Edits at a Helical Groove: Case Notes on a Minibinder for an Armadillo Repeat Protein

The target is the armadillo repeat-containing domain-containing protein from Phlebobranchia.

Target sequence: MFSSRQRLKKRTTPKDLNRFDYLQALVTEFQDTSDNDAQLQVLANLANFSYDPINFEYLRKLQVPELFIDCIDDDEDLNGRTVQFGISGLCNLVADPKNRDVVLNIESSIHNIVRCLSSSEIETKLSAITTLIQLIVPTSRHRIVTPNVINCMRRIALAEEPRLKKLAEVFLLDYCQNMQISDQ

Starting design, a 64-residue minibinder: MEYTQEEKLDFIIEAFRFIIKHGAEGNLKLLAALISYLQNGEVFDEEFEELKEEFEEFVEEVEE

In silico complex, binder last:
Amino acid sequence: MFSSRQRLKKRTTPKDLNRFDYLQALVTEFQDTSDNDAQLQVLANLANFSYDPINFEYLRKLQVPELFIDCIDDDEDLNGRTVQFGISGLCNLVADPKNRDVVLNIESSIHNIVRCLSSSEIETKLSAITTLIQLIVPTSRHRIVTPNVINCMRRIALAEEPRLKKLAEVFLLDYCQNMQISDQ
Amino acid sequence: MEYTQEEKLDFIIEAFRFIIKHGAEGNLKLLAALISYLQNGEVFDEEFEELKEEFEEFVEEVEE
Repeated sequence: MFSSRQRLKKRTTPKDLNRFDYLQALVTEFQDTSDNDAQLQVLANLANFSYDPINFEYLRKLQVPELFIDCIDDDEDLNGRTVQFGISGLCNLVADPKNRDVVLNIESSIHNIVRCLSSSEIETKLSAITTLIQLIVPTSRHRIVTPNVINCMRRIALAEEPRLKKLAEVFLLDYCQNMQISDQ
Repeated sequence: MEYTQEEKLDFIIEAFRFIIKHGAEGNLKLLAALISYLQNGEVFDEEFEELKEEFEEFVEEVEE
């Protein structure tokens, strides 16, 4: 008889879902819903959970870094909120070296993130610059610090918006000069 | 205790540079807070004071 199964079903409610199961439900809804407003709200929630490092492992296991890379690709409006939430989530997730490795191993990731530098939305550009800086390690530097990206950063460094200006200047100063930055 | 937005931004930028240079693994919450201020562009003076204190502790740990 299935009395133990019935007891487990009675004890399991939405309020009893653990953090991993809750985040899984968000990912599933994002993938399954056809309601654009609901989909965008779920994405915003996933991006918000990315602010807290306690969620980094859960989000990695649920392939949320890959989901965010898809959100910022060519199929989305570069100036829209889907791209903005996607790049914002990536900006936080790549603080974790394991999530950074996941992102760097996605072939399209750097191209998609660099495209965000051309957005008209200040927050999207801020998140893109900040993400690129965090992604620079010895093995990825040649993929990120390219003539195209350097030219983009030089243009952004002329911006009147002070955060964009200072972040672009950091990129150019710390990664684009002939000086060895770590040299004593 | 009042800070200008420029003063807050200058500090946040230099703190971000320092943490990235020395590795964030020792204080992911501090890095997350710095990124949040870069993205949102606004921080109250009390929150900024707490951020400064956390960063100064991080610097001491790294430089020991």

Every structure and ranking below is a model's prediction, and none has been tested by experiment.

1. The first mutant carries p.Leu9Glu + p.Ile13Lys + p.Leu38Asn. It ranks far worse than the starting design, which remains the best design so far. In that design, Leu9 and Ile13 on binder helix 1 lie against the target's Pro162, Arg163, Lys166 and Leu167. Leu38 on helix 2 also covers Leu167, while its backbone hydrogen-bonds to Arg163. The model cannot place the mutant reliably, so its new contacts cannot be read. A likely reason is that polar or charged side chains replace three greasy ones, with Lys13 also bringing positive charge towards Lys166.

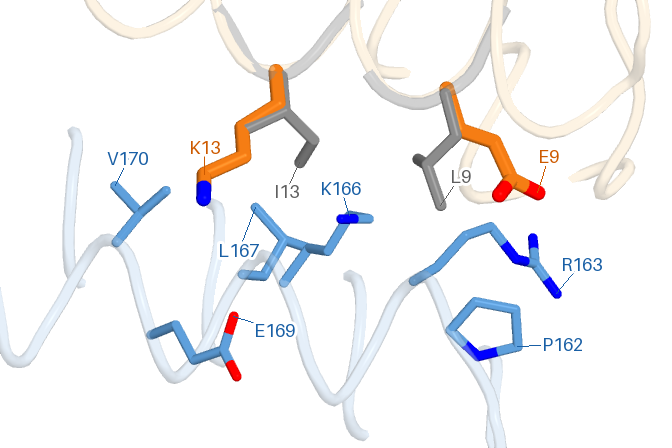
Binder edits p.Leu9Glu and p.Ile13Lys laid onto the earlier pose, with the old side chains gray, the new ones orange and target residues, including Arg163, Lys166 and Leu167, blue. These views use one predicted model apiece and draw its polar contacts as dashes; a bond that most other predictions lack is treated as absent in the text.

2. The next mutant, p.Ile13Thr + p.Leu28Ile + p.Gln39Glu, ranks worse, and the best design so far is unchanged. Thr13 loses Leu167 and only grazes the target's Lys166 and Val170. On helix 2, Ile28 still covers Pro53 and Phe56. The Gln39 side chain had bonded to Ser127 and to both the side chain and backbone of Ser88; Glu39 reaches Tyr51, Ser88 and Ser127 but drops the Ser88 backbone. Phe16 gains Leu167. The weaker, more polar contact at position 13 may explain part of the drop, though the three edits cannot be separated.

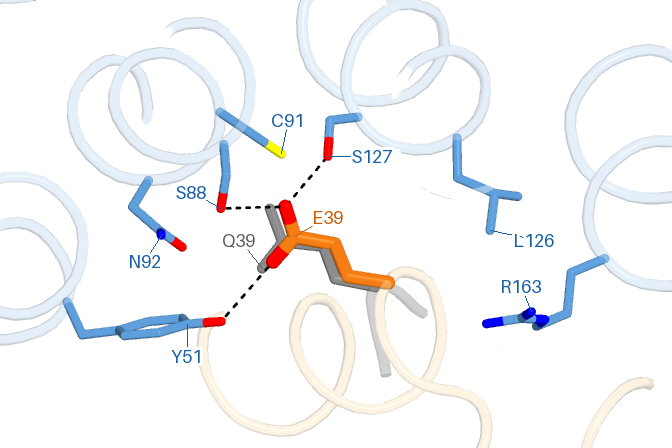
Binder edit p.Gln39Glu beside the target's Tyr51, Ser88, Ser127 and Arg163.

3. With p.Ile13Lys + p.Tyr37Leu + p.Gly41Ile, the mutant is less likely to bind, by the model, and is not carried forward. Lys13 keeps contact with the target's Lys166 and trades Leu167 for Val170. Tyr37, near the end of helix 2, gives up a slight touch on Arg163, while Ile41 in the following loop touches that residue as lightly as Gly41 did. The whole pose shifts: Leu38 loses its backbone bond to Arg163, and Gln39 loses its bonds to Ser88. Placing one positive charge beside another at Lys166 probably contributes.

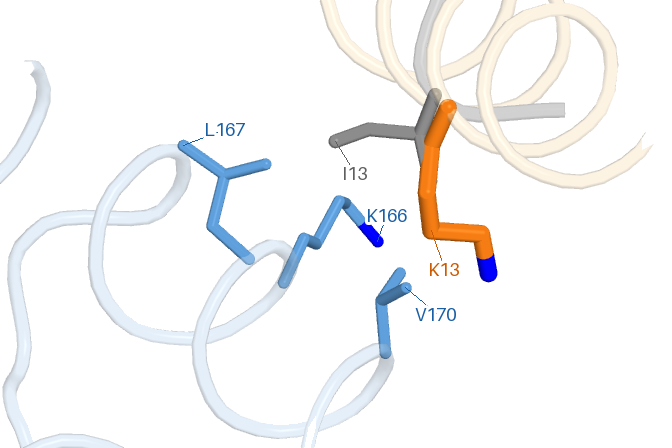
Binder edit p.Ile13Lys near the target's Lys166, Leu167 and Val170.

4. The mutant p.Phe16His + p.Arg17Phe + p.Leu28Ser ranks far worse, so the best design so far stays in place. Before the edits, Phe16 on helix 1 covers the target's Thr130, Ile133 and Gln134. Its neighbor Arg17 lies on Val170 and forms a salt bridge with Asp174, and Leu28 on helix 2 covers Pro53 and Phe56. No reliable placement is predicted afterwards. The mutant gives up greasy surface at 16 and 28 and the positive charge facing Asp174, a combined loss that plausibly accounts for the result.

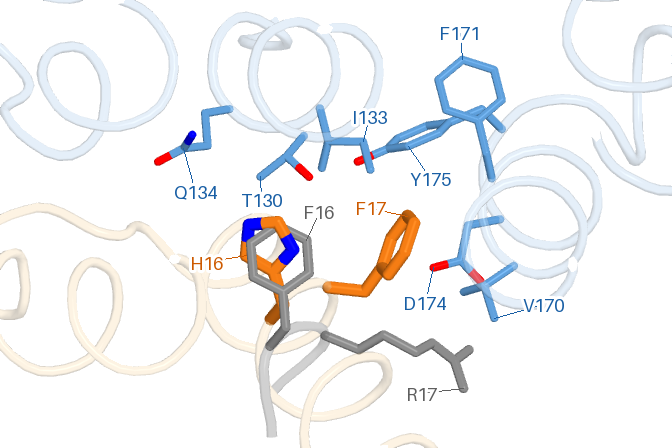
Binder edits p.Phe16His and p.Arg17Phe near the target's Thr130, Ile133, Val170 and Asp174.

5. Next comes p.Ile19Val + p.Ala32Ser + p.Asn40Thr. This mutant ranks better and becomes the best design so far, so all three edits are carried forward. Position 19 on helix 1 has no lasting contact with the target before or after. Ser32 on helix 2 keeps Ala32's place against Pro53, and Thr40 retains a light touch on Arg163 while losing one on Tyr51. Elsewhere, Phe16 gains the target's Leu167 and Glu25 gains Pro97. Those gains fit the better rank, but the contacts do not show which edit brings them.

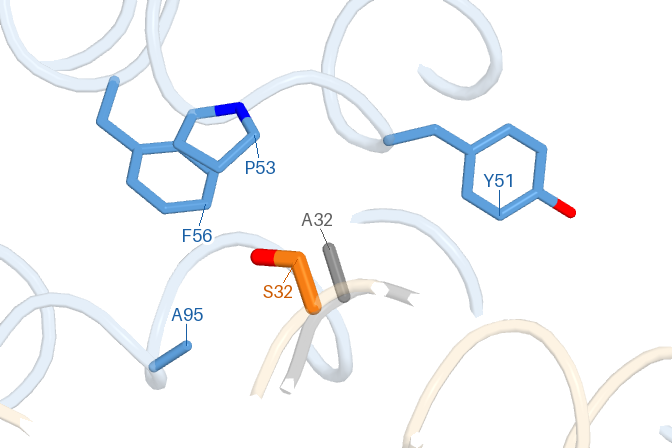
Binder edit p.Ala32Ser beside the target's Pro53, Phe56 and Ala95.

6. The mutant p.Leu9Asn + p.Ile13Pro + p.Gln39Lys is far less likely to bind, by the model, and is set aside. Asn9 only skims the target's Pro162, Arg163 and Lys166, and Pro13 loses Leu167. Lys39 still bonds to Ser88 and Asn92, but its bond to Ser127 and the backbone bond to Arg163 are gone. Proline tends to break helices, and position 13 lies within helix 1, so distortion there is a reasonable suspicion. The other two edits may matter as well.

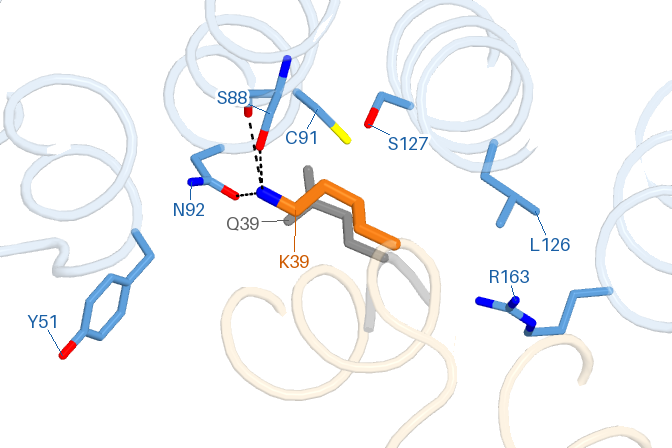
Binder edit p.Gln39Lys among the target's Ser88, Asn92, Ser127 and Arg163.

7. The mutant p.Asp10Asn + p.Ile13Leu + p.Gln39Met ranks level with the best design so far, which is kept. On helix 1, Asn10 replaces a salt bridge to the target's Lys166 with a hydrogen bond, and Leu13 covers Lys166 and Leu167 just as Ile13 did. Met39 loses the side-chain bonds to Ser88, Asn92 and Ser127 but lies against Leu126, Ser127 and Thr130, and its backbone still bonds to Arg163. Phe16 and Leu38 both lose Leu167. Met39's new greasy contact may offset the lost polar bonds.

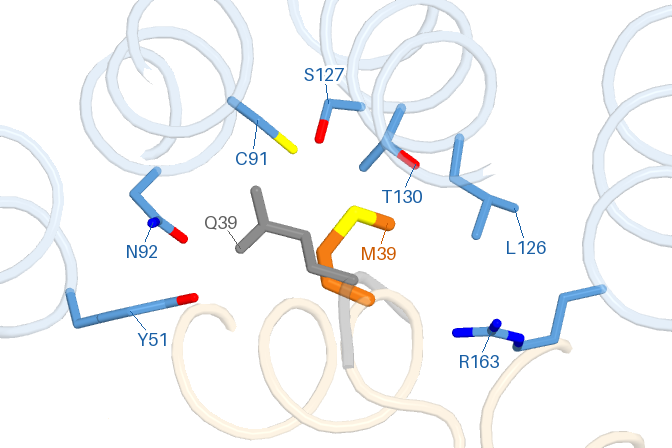
Binder edit p.Gln39Met near the target's Leu126, Ser127, Thr130 and Arg163.

8. For p.Leu9Ala + p.Glu25Asp + p.Leu38Met, the rank is about the same, and the best design so far stands. Ala9 keeps only Arg163 of Leu9's three target contacts. Asp25, in the loop between the helices, stays on Pro97 and adds a salt bridge with Arg100. Met38 holds Leu167 and gains Thr130 but loses the backbone bond to Arg163, as does Gln39. Around the smaller Ala9, Glu6 reaches Pro162, Ile13 reaches Arg163 and Glu14 reaches Lys166, which may compensate for its lost surface.

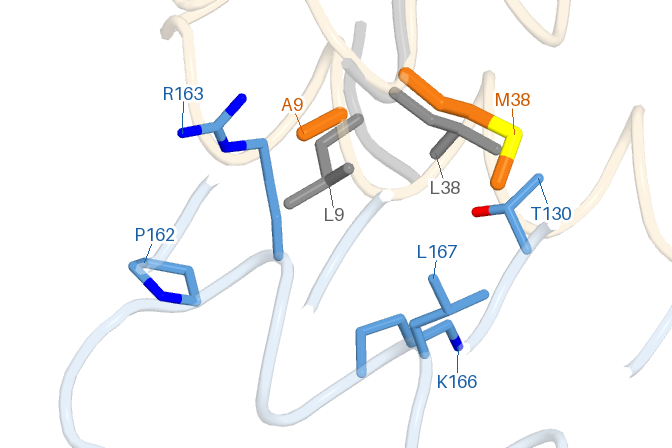
Binder edits p.Leu9Ala and p.Leu38Met near the target's Thr130, Arg163, Lys166 and Leu167.

9. The mutant p.Leu9Ile + p.Leu28Met + p.Leu38Val is neither more nor less likely to bind, by the model, and nothing is carried forward. Ile9 retains only the target's Arg163. Met28 leaves Pro53, stays on Phe56 and reaches Ala95 and Asp96. Val38 keeps the backbone bond to Arg163 but gives up Leu167. Glu14 gains a salt bridge with Lys166, while Glu25 loses Pro97 and Gln39 loses its bond to the Ser88 backbone. All three replacements remain greasy, which may be why the changes balance out.

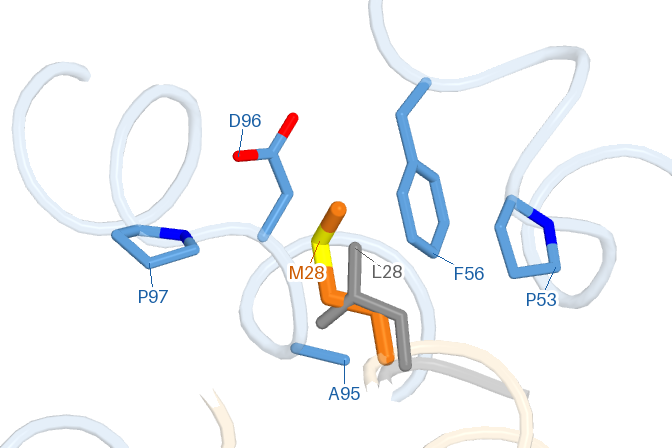
Binder edit p.Leu28Met near the target's Pro53, Phe56, Ala95 and Asp96.

10. The mutant p.Ile13Val + p.Phe16Leu + p.Leu31Tyr also holds level, leaving the best design so far unchanged. Val13 keeps the target's Lys166 but not Leu167, and Leu16 retains only faint touches on Thr130 and Leu167. On helix 2, Leu31 had covered Ala95; Tyr31 adds Thr130 and Gln134, and its side chain bonds to the Cys91 backbone. Ile20 also moves onto Ile133 and Gln134, while Ser32 loses Pro53. The larger, partly polar Tyr31 may make up for what the smaller side chains on helix 1 give away.

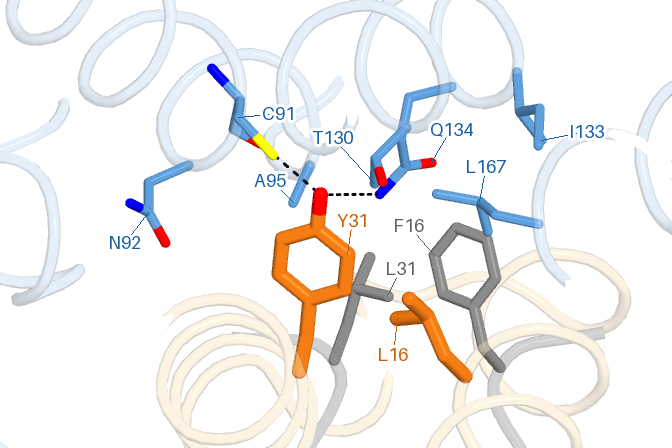
Binder edits p.Phe16Leu and p.Leu31Tyr near the target's Cys91, Ala95, Thr130 and Gln134.

11. The mutant p.Ile20Tyr + p.Leu28Lys + p.Leu31Trp ranks far worse and is dropped. Its listed contacts look richer, not poorer. Tyr20 on helix 1 covers the target's Ile133 and Val170 and bonds to Asp174, where Ile20 made only light touches. Lys28 keeps Pro53 and Phe56 and adds a salt bridge with Asp96, and Trp31 adds contact and a bond with Gln134. Against this, Phe16 loses Gln134, Ser32 loses Pro53 and Gln39 loses Asn92. The contacts do not explain so large a fall; excess bulk at position 20 is one possibility.

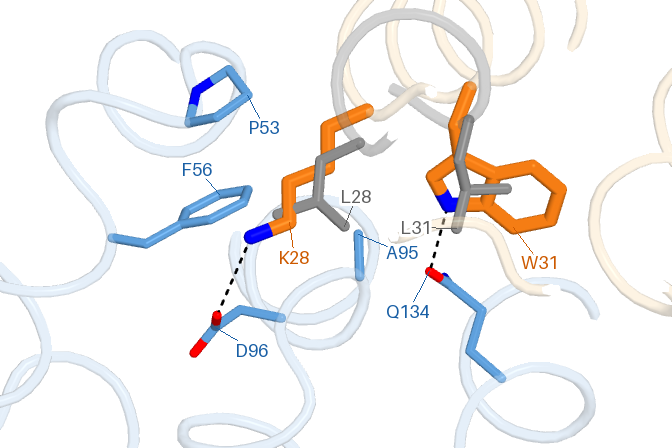
Binder edits p.Leu28Lys and p.Leu31Trp near the target's Phe56, Ala95, Asp96 and Gln134.

12. With p.Ile20Phe + p.Glu25Tyr + p.Leu28Val, the mutant is far less likely to bind, by the model, and the best design so far remains. Phe20 lies firmly on the target's Ile133 and Gln134. Tyr25 keeps Pro97 and adds contact and a hydrogen bond with Arg100, while Val28 still covers Pro53 and Phe56. Phe16 loses Gln134, however, and Ser32 loses Pro53. A large ring at position 20 may crowd Phe16 away from Gln134, though the contacts alone do not settle it.

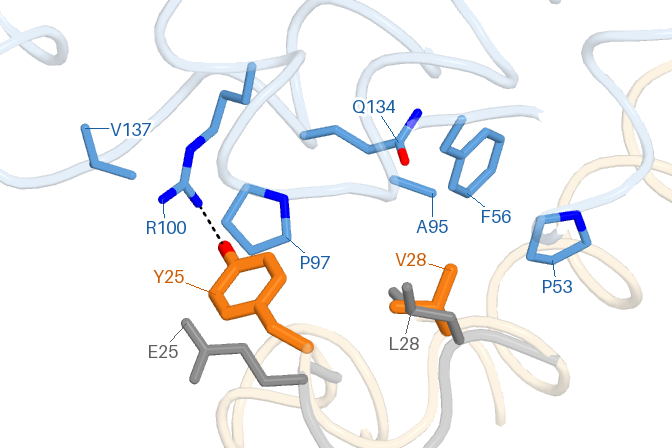
Binder edits p.Glu25Tyr and p.Leu28Val near the target's Pro53, Phe56, Pro97 and Arg100.

13. The mutant p.Ile13Phe + p.Arg17Met + p.Leu31His ranks far worse, and none of its edits is kept. Phe13 covers the target's Arg163, Lys166 and Leu167. Met17 touches Ile133, Val170, Asp174 and Tyr175 but cannot form Arg17's salt bridge with Asp174. His31 stays on Ala95 and adds contact and a bond with Gln134. Leu9 loses Lys166, and both Phe16 and Leu38 lose Leu167. The missing positive charge opposite Asp174 is a plausible cause, though not an isolated one.

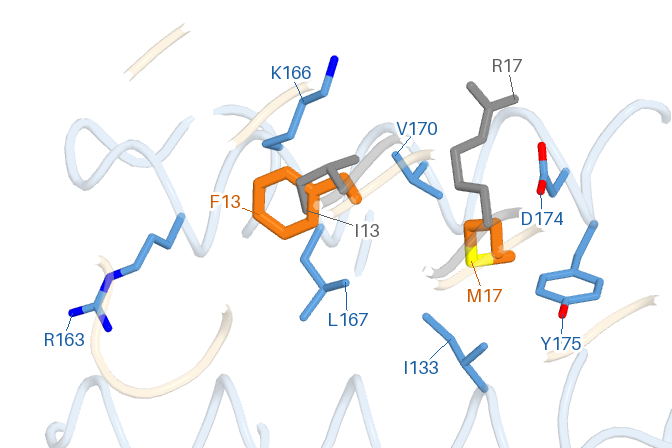
Binder edits p.Ile13Phe and p.Arg17Met near the target's Lys166, Leu167, Val170 and Asp174.

14. The mutant p.Phe16Tyr + p.Arg17Tyr + p.Leu38Gln falls far below the best design so far, which is retained. Tyr16 bonds to the backbone of the target's Thr130 but loses Gln134 and Leu167. Tyr17 spreads over Ile133, Leu167, Val170, Phe171 and Tyr175 and bonds to the backbones of Leu167 and Phe171, yet the salt bridge with Asp174 is gone. Gln38 keeps Leu167 and the backbone bond to Arg163 and adds a bond to Thr130. Again, an uncharged residue at 17 leaves Asp174 without its partner, which may outweigh the new contacts.

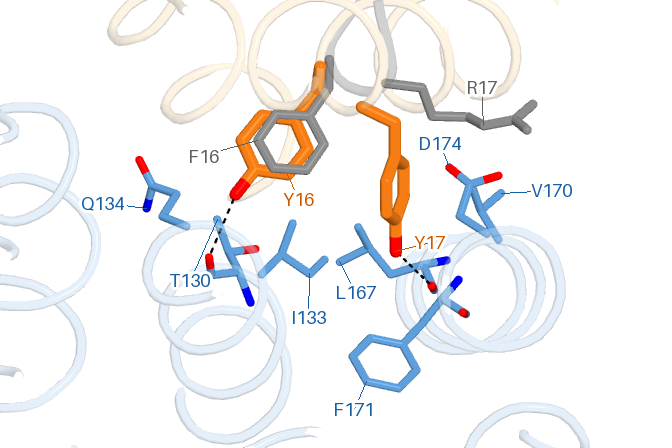
Binder edits p.Phe16Tyr and p.Arg17Tyr near the target's Thr130, Leu167, Phe171 and Asp174.

15. The mutant p.Gln5Lys + p.Ile20Val + p.Leu31Ala ranks better and becomes the best design so far, with all three edits carried forward. Position 5, early in helix 1, has no lasting target contact before or after. Val20 keeps Ile20's light touches on the target's Ile133, Gln134 and Tyr175. Ala31 gives up most of Leu31's hold on Ala95, but Ala24 and Leu28 now meet Ala95, and Ile35 gains Asn92. The smaller residue at 31 may let its neighbors settle closer, although the other edits could contribute.

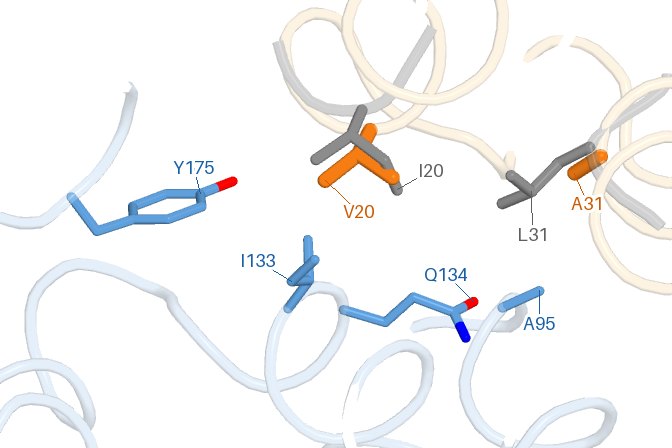
Binder edits p.Ile20Val and p.Leu31Ala near the target's Ala95, Ile133, Gln134 and Tyr175.

This last mutant is the best overall and ranks better than the starting design. It differs by p.Gln5Lys, p.Ile19Val, p.Ile20Val, p.Leu31Ala, p.Ala32Ser and p.Asn40Thr.

Final design: MEYTKEEKLDFIIEAFRFVVKHGAEGNLKLASALISYLQTGEVFDEEFEELKEEFEEFVEEVEE

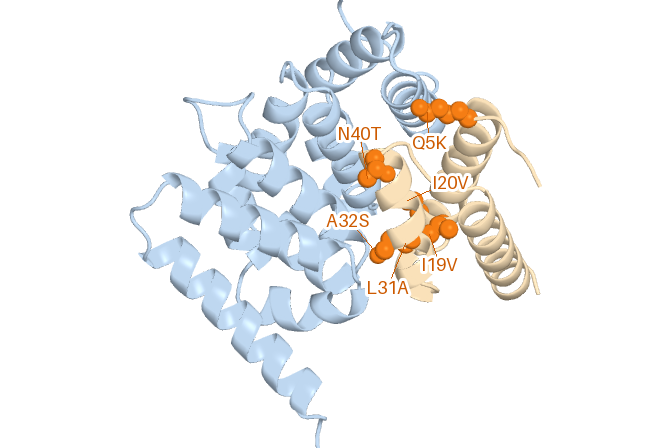
The whole final complex, with the target pale blue, the binder pale orange and the side chains that differ from the start shown as orange spheres.

What this target wants from a binder, as far as the predictions show, is a greasy face on two helices, framed by a few well-placed polar groups. Along helix 1, positions 9 and 13 favor medium or small aliphatic side chains against Pro162, Arg163, Lys166 and Leu167. Polar or charged replacements there appear only in mutants that rank lower, as do proline and phenylalanine at 13. Position 10 can pair with Lys166 as Asp or Asn. Position 16 favors Phe, with Leu tolerated in one combination; His and Tyr appear only in far worse mutants. Position 17 favors Arg, facing Asp174, since every uncharged replacement tried there belongs to a mutant that ranks far worse. Position 20 favors a modest aliphatic residue over a large aromatic one.

On helix 2, position 28 favors Leu against Pro53 and Phe56, with Met holding level, and Ser or Lys best avoided. Position 31 suits a small residue; Tyr is tolerated, but Trp and His occur in far worse mutants. Position 38 favors a greasy side chain near Leu167, and position 39 favors Gln, bonded to Ser88, Asn92 and Ser127, with Met a possible substitute and Glu or Lys less promising. Because edits were always made in threes, these preferences are leads rather than proofs. The predictions also caution against judging a design by its new contacts alone, since several mutants gain bonds and still rank far worse.